# Redesigning a helical minibinder against a sigma-24 subunit, mutation by mutation

The target is the sigma-24 subunit of RNA polymerase, an ECF-family protein from Cytophagales; the sequence below may be only one domain of it. Sigma factors guide RNA polymerase to promoters. The binder is a 68-residue minibinder that meets the target mostly through its first helix, with some help from its second.

Nothing here was measured: the structures are models, and each verdict on binding is a computed estimate of how good the interface looks.

Target sequence: MTLQDEFIEQIQKHQALLNKLVFLYADQTEDRHDLRQEILLQAWRSYATFRGDAKFSTWLYRVGLNVSLTRLNDRKRQPSAELDDTMEGGPATFESDDQLRFILQQFNTLDRTLLVMSMDGYTNDEIAESMGISAGNVRTKLHRLRQKIDKIWI

Starting binder sequence: MRGGPGWNRLYRIYLDVRERFYREVYPALLERARREGTERALRVARDFEEVFEAFLEYRRRVLEEIRR

Backbone model:
Amino acid sequence: MTLQDEFIEQIQKHQALLNKLVFLYADQTEDRHDLRQEILLQAWRSYATFRGDAKFSTWLYRVGLNVSLTRLNDRKRQPSAELDDTMEGGPATFESDDQLRFILQQFNTLDRTLLVMSMDGYTNDEIAESMGISAGNVRTKLHRLRQKIDKIWI
Amino acid sequence: MRGGPGWNRLYRIYLDVRERFYREVYPALLERARREGTERALRVARDFEEVFEAFLEYRRRVLEEIRR
Repeated sequence: MTLQDEFIEQIQKHQALLNKLVFLYADQTEDRHDLRQEILLQAWRSYATFRGDAKFSTWLYRVGLNVSLTRLNDRKRQPSAELDDTMEGGPATFESDDQLRFILQQFNTLDRTLLVMSMDGYTNDEIAESMGISAGNVRTKLHRLRQKIDKIWI
Repeated sequence: MRGGPGWNRLYRIYLDVRERFYREVYPALLERARREGTERALRVARDFEEVFEAFLEYRRRVLEEIRR
């Protein structure tokens, strides 16, 4: 069985995870296809160095989340008329989105990934294994990030 | 869950954003799957249902822990 065959089998077993990411971070069907393909490309590029170090699902989520959050940054660089059109329909539905966006944009993509994975319920050990760093490092970074957030929102 | 008030506020907001998204998306996926009847559409809807149900249980546990 080739390395490519192993990767394809693992991807097939984890379609729900990919669906979660593309539906959460892309709005249109075409964007979802593009995001899925980008995630698969980045995951494939790093699969050989990953093999066996962490659970495949945790590793794939970390890769996909990083890709998704990077794409979100690129969109924010430009004024979004599409968001303005959407917000006209329901200001209350976007208050929480705006607050989340405001806080997260104060952090770089790696720190956002840590925060989001923590809020998604991944343990420090799972996060550490997915990133190839120690759980102690993850714990220290998350502690510092939470303190920064407490200072922003007194 | 061990955070100050600002962290707990962010956590609640994050969970609310995720719940609203799932509640908007899941009915549309289910309706599309029923209309199309294809194996692919049914599989997508089923995959998303599993994610949504797991999320709701997780959200319930987190919100209880924040209140303590």

The site is built mainly from target helices. One part is greasy, with L100, I103, L115, M119 and I149, plus W153 in a loop. Another centers on the target's F23 and L24. Charged groups sit among them: K20, D97, D120, R146 and D150.

In the starting design, the binder's W7, L10, Y11, I13 and Y14 covered much of the first greasy area. R18 and R20 formed salt bridges with the target's D120 and D97, while F21, V25 and L29 lay against F23. From helix 2, Y58 reached M119, D120 and G121.

## Y11F, I13A and Y14H

This variant combined three helix 1 mutations, Y11F, I13A and Y14H, and it was predicted to bind more tightly than the starting design. F11 kept the contact Y11 had made with the target's M119, without the hydroxyl. A13 was a much smaller presence than I13, keeping S96 but giving up Q99, L100 and W153. H14 lost Y14's contacts with L100 and V116, yet still touched M119 and hydrogen-bonded to D120. Nearby, the binder's L10 gained L100. Perhaps the smaller side chains let neighbors settle better, but the three mutations were not separated, so none can take the credit. All three were carried forward.

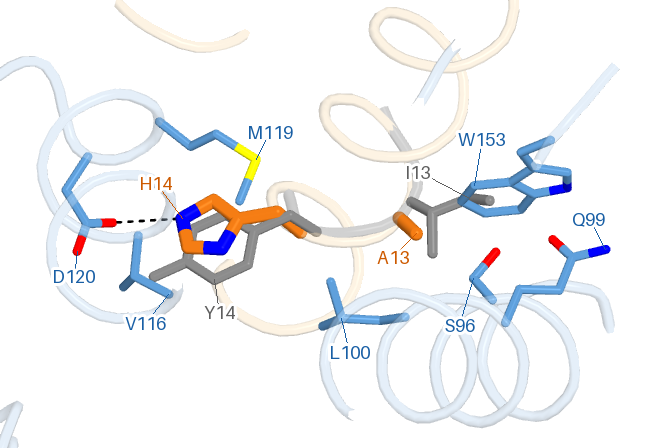
Y14H and I13A, with the old side chains in gray, the new ones in orange and the target's S96, Q99, L100, V116, M119, D120 and W153 in blue. Here and below, any dashes link polar atoms that lie close in one sampled model; the text goes by what most predictions agree on, which may be fewer bonds.

## I66L

I66L, near the end of helix 2, left the modelled interaction essentially unchanged. Neither the old isoleucine nor the new leucine had a lasting contact with the target. The swap also exchanged one greasy side chain for another of the same size, so a neutral result is unsurprising. The best design so far kept I66.

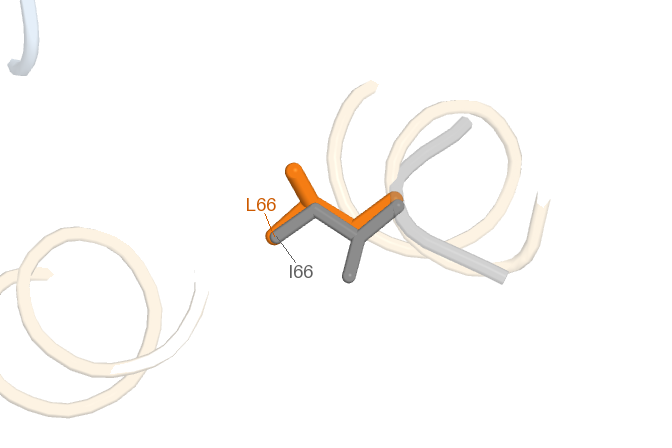
I66L on helix 2, where no target residue is close enough to be drawn.

## F11T

F11T was a poorer predicted binder than the best design so far. F11 had rested against the target's M119; the shorter, more polar T11 made only slight contact with it. New contacts from the binder's F21 to A92 and D47 to A16 did not make up the difference. The likely reason is lost greasy surface opposite M119. F11 stayed.

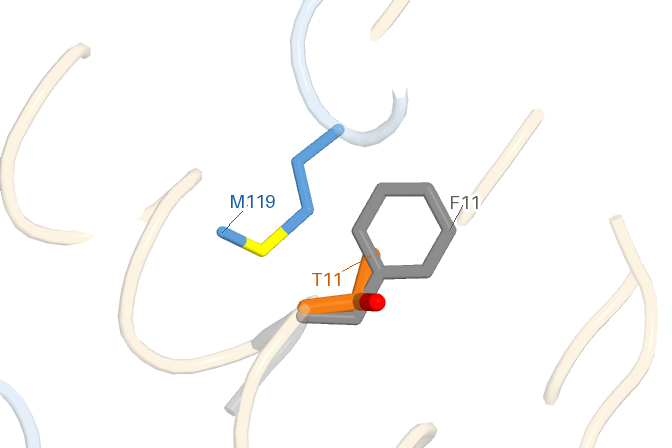
F11T beside the target's M119.

## D16E, A45V and E49R

The variant with D16E on helix 1 and A45V and E49R on helix 2 was strongly disfavored by the calculation. Before the change, D16 hydrogen-bonded to the target's S96, while A45 and E49 had no steady contact. The model found no docked arrangement it could trust for the variant, so its new contacts cannot be read. E16 keeps the negative charge but is longer, which may have upset the fit at S96; the helix 2 mutations could equally be responsible. None was kept.

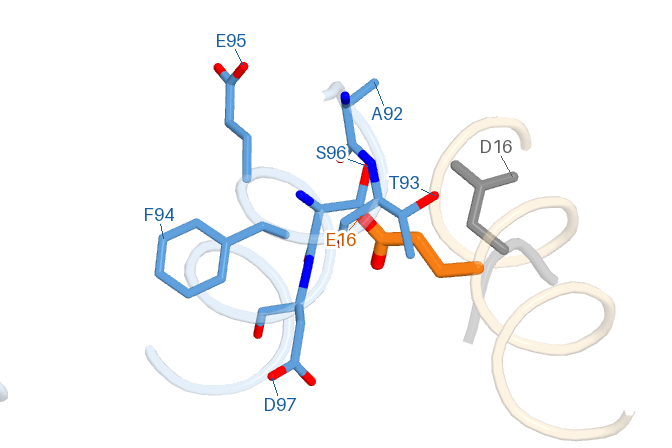
D16E, with the variant laid onto the earlier design's pose, near the target's A92, T93, F94, E95, S96 and D97.

## W7Q, D16N and L29Y

Combining W7Q, D16N and L29Y, all on helix 1, gave a variant predicted to bind far more weakly. W7 had covered the target's L115, M119, R146 and I149, and its backbone had hydrogen-bonded to D150. D16 had held S96, and L29 had touched F23. Again the model gave no reliable placement, so what replaced those contacts is unknown. Trading a large aromatic for polar glutamine on a greasy surface is a plausible cause, though the other two mutations share the suspicion. The best design so far was unchanged.

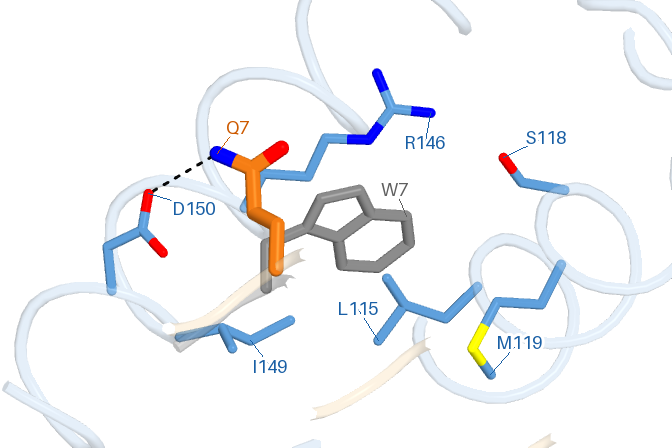
W7Q near the target's L115, S118, M119, R146, I149 and D150.

## F11M

F11M came out level with the best design so far. M11 still lay against the target's M119, as F11 had. Elsewhere the binder's Y22 gained a hydrogen bond to the target's K20, while L29 lost its contact with F23. This position seems to accept a flexible greasy side chain as readily as an aromatic one. With no predicted gain, F11 was retained.

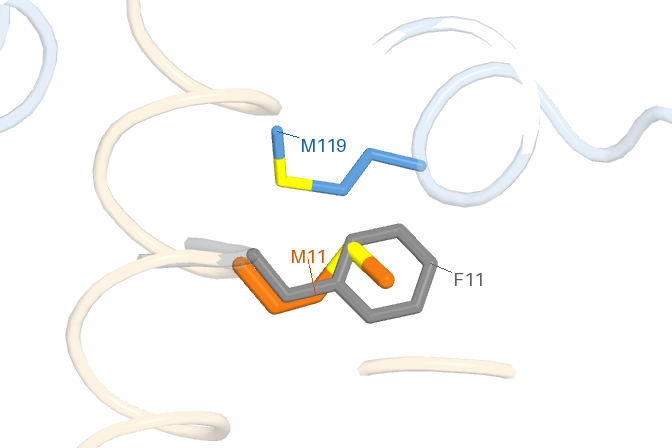
F11M facing the target's M119.

## F11Y, A13L and R18Y

With F11Y, A13L and R18Y made together on helix 1, the modelled interaction became much weaker. Y11 still touched the target's M119. L13 reached D97, Q99, L100 and W153, but no longer S96. R18 had paired its charge with D120, hydrogen-bonded to Y61 and lain along L24; Y18 kept a hydrogen bond to D120 and touched K20, L24 and F94, but could not supply a positive charge. Losing the salt bridge probably hurt, although the bulkier L13 may have contributed too. More contacts did not mean a better prediction, and all three mutations were dropped.

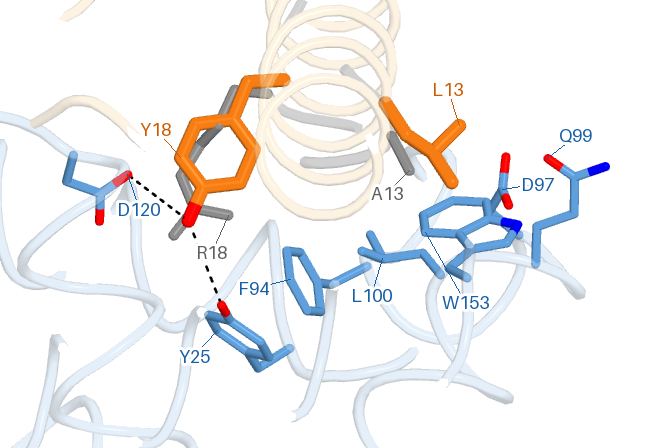
R18Y and A13L near the target's Y25, F94, D97, Q99, L100, D120 and W153.

## R18L

R18L, tested alone, was predicted to diminish binding. L18 kept the greasy contact with the target's L24 but lost both the salt bridge with D120 and the hydrogen bond to Y61. R18 also sat close to the target's K20, a like charge that should be unfavorable, yet removing it brought no net benefit. The simplest inference is that pairing with D120 mattered more than relief from K20. R18 remained in place.

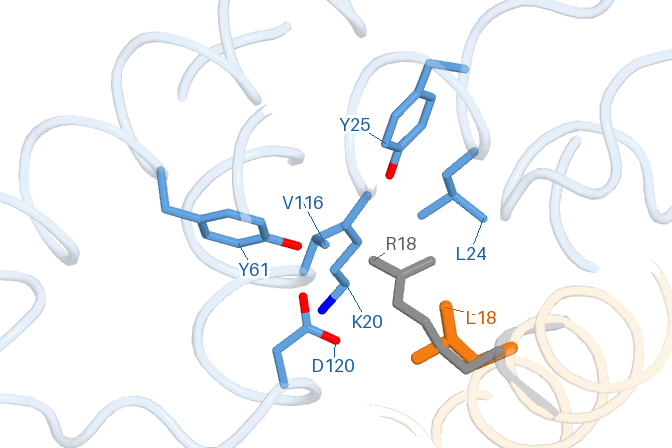
R18L near the target's K20, L24, Y25, Y61, V116 and D120.

## H14Y, R18M and R32E

The variant carrying H14Y, R18M and R32E on helix 1 was a much poorer predicted binder. Y14 regained the target's L100 and V116 while keeping M119 and the hydrogen bond to D120. M18, however, held only L24, losing the links to D120 and Y61. Residue 32 had no steady target contact before or after its charge was reversed. The missing salt bridge at position 18 is a reasonable partial explanation, in line with R18L, but the size of the drop cannot be divided among the three. H14, R18 and R32 stayed.

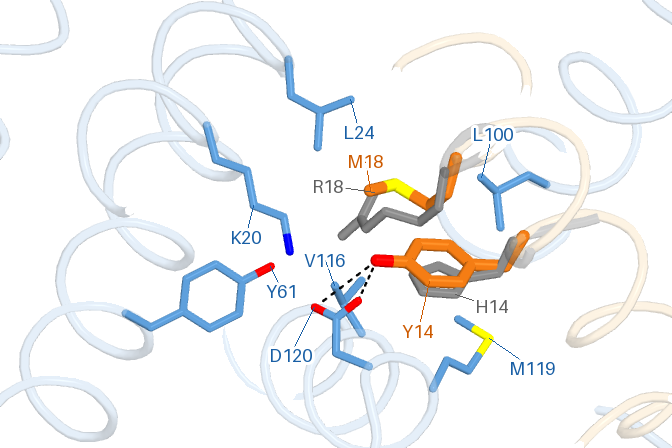
H14Y and R18M near the target's K20, L24, Y61, L100, V116, M119 and D120.

## L10P, F21L and R40H

L10P and F21L on helix 1, joined by R40H on helix 2, produced a variant the calculation disfavored heavily. L10 had been buried among the target's L100, I103, M119, I149 and W153. F21 had covered K20, F23 and L24, whereas R40 had only grazed Q12 and Q15. The model offered no dependable pose for the variant. Proline fits poorly inside a helix, so L10P is a strong suspect, but it was not tested alone. None of the three was adopted.

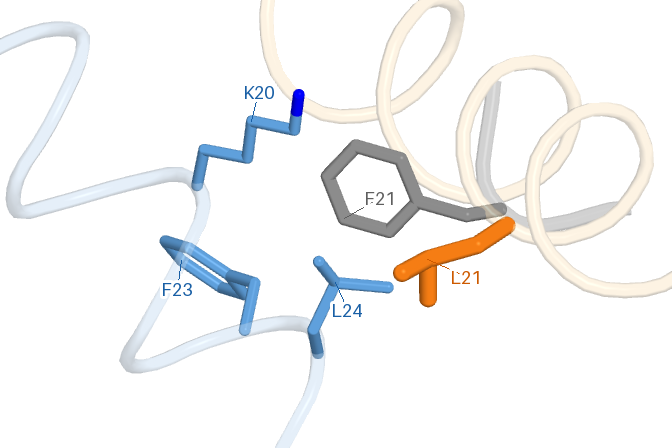
F21L, with the variant laid onto the earlier design's pose, near the target's K20, F23 and L24.

## L10F, F21H and Y58F

A variant with L10F and F21H on helix 1 and Y58F on helix 2 was predicted to bind more weakly. F10 kept all of L10's contacts and added the target's L104. H21 kept L24 and hydrogen-bonded to the backbone of F23 and L24, but lost the packing against K20 and F23. F58 still touched M119, D120 and G121, but without its hydroxyl it lost the hydrogen bonds to the backbone of M119 and G121. Those lost bonds, or the less greasy residue at 21, may outweigh the extra contacts, which included A13 with W153. The previous residues were all kept.

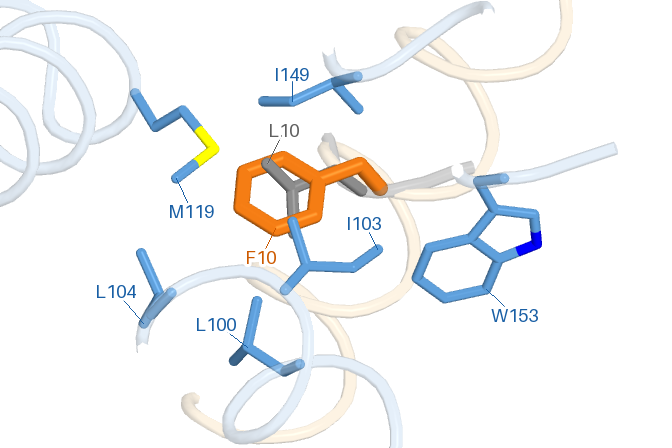
L10F among the target's L100, I103, L104, M119, I149 and W153.

## L30R

L30R, a single mutation on helix 1, was favored by the calculation over the best design so far. Neither L30 nor R30 had a steady contact with the target, and the neighboring L29 even lost its contact with F23. The contacts therefore do not explain the gain. R30 was carried forward alongside F11, A13 and H14.

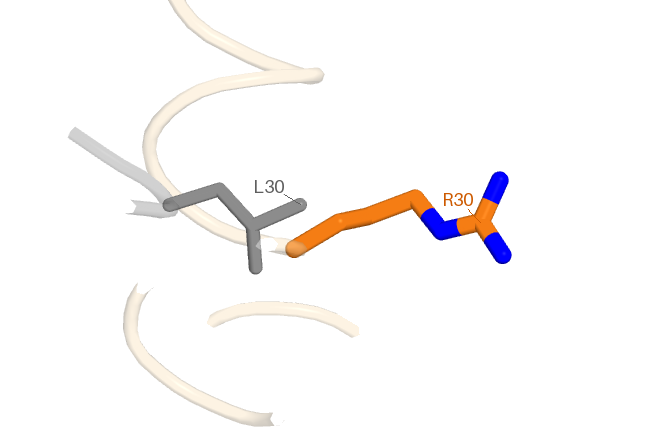
L30R on helix 1, where no target residue is close enough to be drawn.

## M1Q, R20Q and Y58M

M1Q in the leading loop, R20Q on helix 1 and Y58M on helix 2 together were predicted to diminish binding severely. Residue 1 made only glancing contact either way. R20 had formed a salt bridge with the target's D97 and touched T93; uncharged Q20 had no steady contact. M58 kept D120 and G121 but lost M119 and both backbone hydrogen bonds. Elsewhere, D16 let go of S96 and R18 of Y61, while R9 gained a hydrogen bond to the backbone of I154. Lost polar anchors at 20 and 58 could both have contributed; the variant cannot rank them. R20, Y58 and M1 were retained.

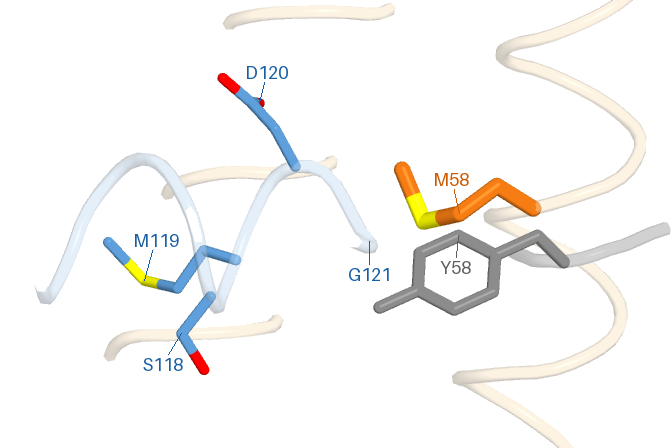
Y58M near the target's S118, M119, D120 and G121.

## H14Y, D16E and R18M

H14Y, D16E and R18M, all on helix 1, made a poorer predicted binder than the best design so far. Y14 again spread over the target's L100, V116, M119 and D120, keeping its hydrogen bond to D120. E16 touched S96 but no longer hydrogen-bonded to it. M18 kept L24 but not D120 or Y61, and V25 lost F23. Once more, the lost charge pairing at 18 probably outweighed the larger aromatic at 14, though D16E clouds the comparison. H14, D16 and R18 stayed.

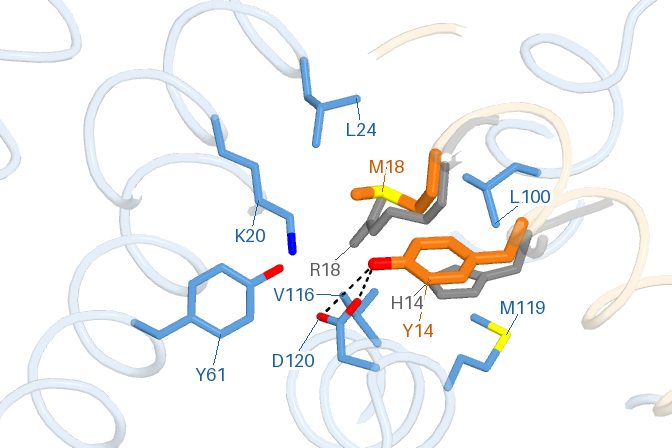
H14Y and R18M near the target's K20, L24, Y61, L100, V116, M119 and D120.

## R20Y

With R20Y as the only mutation, the modelled interaction got weaker. Y20 kept the target's T93 and added E88 and G89, but it could not replace R20's salt bridge with D97. New contacts from Y22 to K20 and F48 to A16 did not compensate. Positive charge opposite D97 appears to be worth more than extra aromatic surface here. R20 was kept.

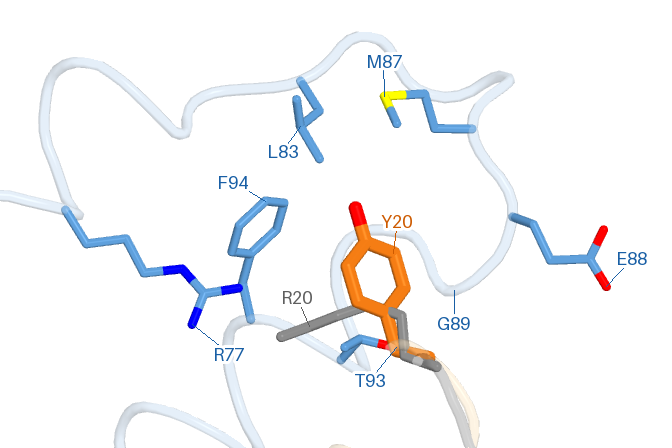
R20Y near the target's R77, L83, M87, E88, G89, T93 and F94.

## G6R, H14F and R20D

G6R, H14F and R20D, all on helix 1, gave a variant predicted to bind much more weakly. G6 had used its backbone to hydrogen-bond to the target's D150, H14 had bonded to D120, and R20 had paired with D97. The model reached no trustworthy pose, so the replacement contacts are unknown. R20D would set a negative charge where the partner is also negative, and F14 cannot form a side-chain hydrogen bond; either could have hurt, as could the bulk of R6. The best design so far kept all three original residues.

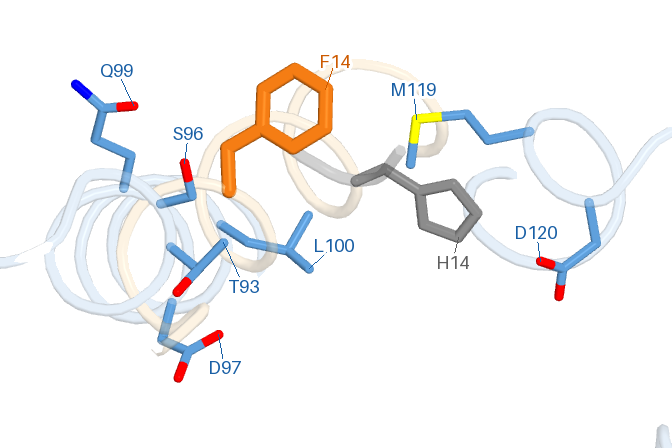
H14F, with the variant laid onto the earlier design's pose, near the target's T93, S96, D97, Q99, L100, M119 and D120.

## The resulting design

The overall best was the L30R variant, which carries Y11F, I13A, Y14H and L30R relative to the start. It is predicted to bind far more tightly than the starting design, and its modelled interface is confident. Whether it binds in reality is unknown.

Final binder sequence: MRGGPGWNRLFRAHLDVRERFYREVYPALRERARREGTERALRVARDFEEVFEAFLEYRRRVLEEIRR

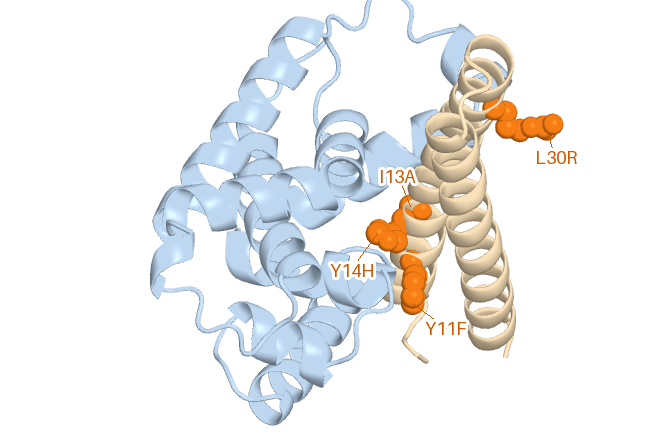
The whole final complex, with the target in pale blue, the binder in pale orange and the side chains that differ from the start as orange spheres.

## What this target wants from a binder

The predictions most clearly favor positive charge at binder positions 18 and 20, facing the target's D120 and D97. Replacing either arginine with an uncharged residue was unfavorable even as a single mutation, and added greasy or aromatic contact did not rescue it.

At position 11, they favor a greasy side chain against M119: phenylalanine and methionine were equivalent, while threonine was worse. Around it, W7 and L10 cover the greasy area near M119 and I149. Keeping them is sensible, but their replacements were tested only in groups. The same caution applies to F21 beside F23 and L24, and to Y58, whose hydroxyl supports hydrogen bonds to the target's backbone.

Small A13 and polar H14 belong to a favorable combination, and variants that enlarged either one fared worse, always with other mutations present. D16 near S96 and G6 near D150 also look worth preserving, with the same doubt. R30 is favored on its own evidence, but without a contact to explain it.

What to avoid, then, is giving up a charge pair for more surface, placing polar residues opposite M119, or putting proline within the binding helix. On this site, the predictions reward well-matched contacts over numerous ones.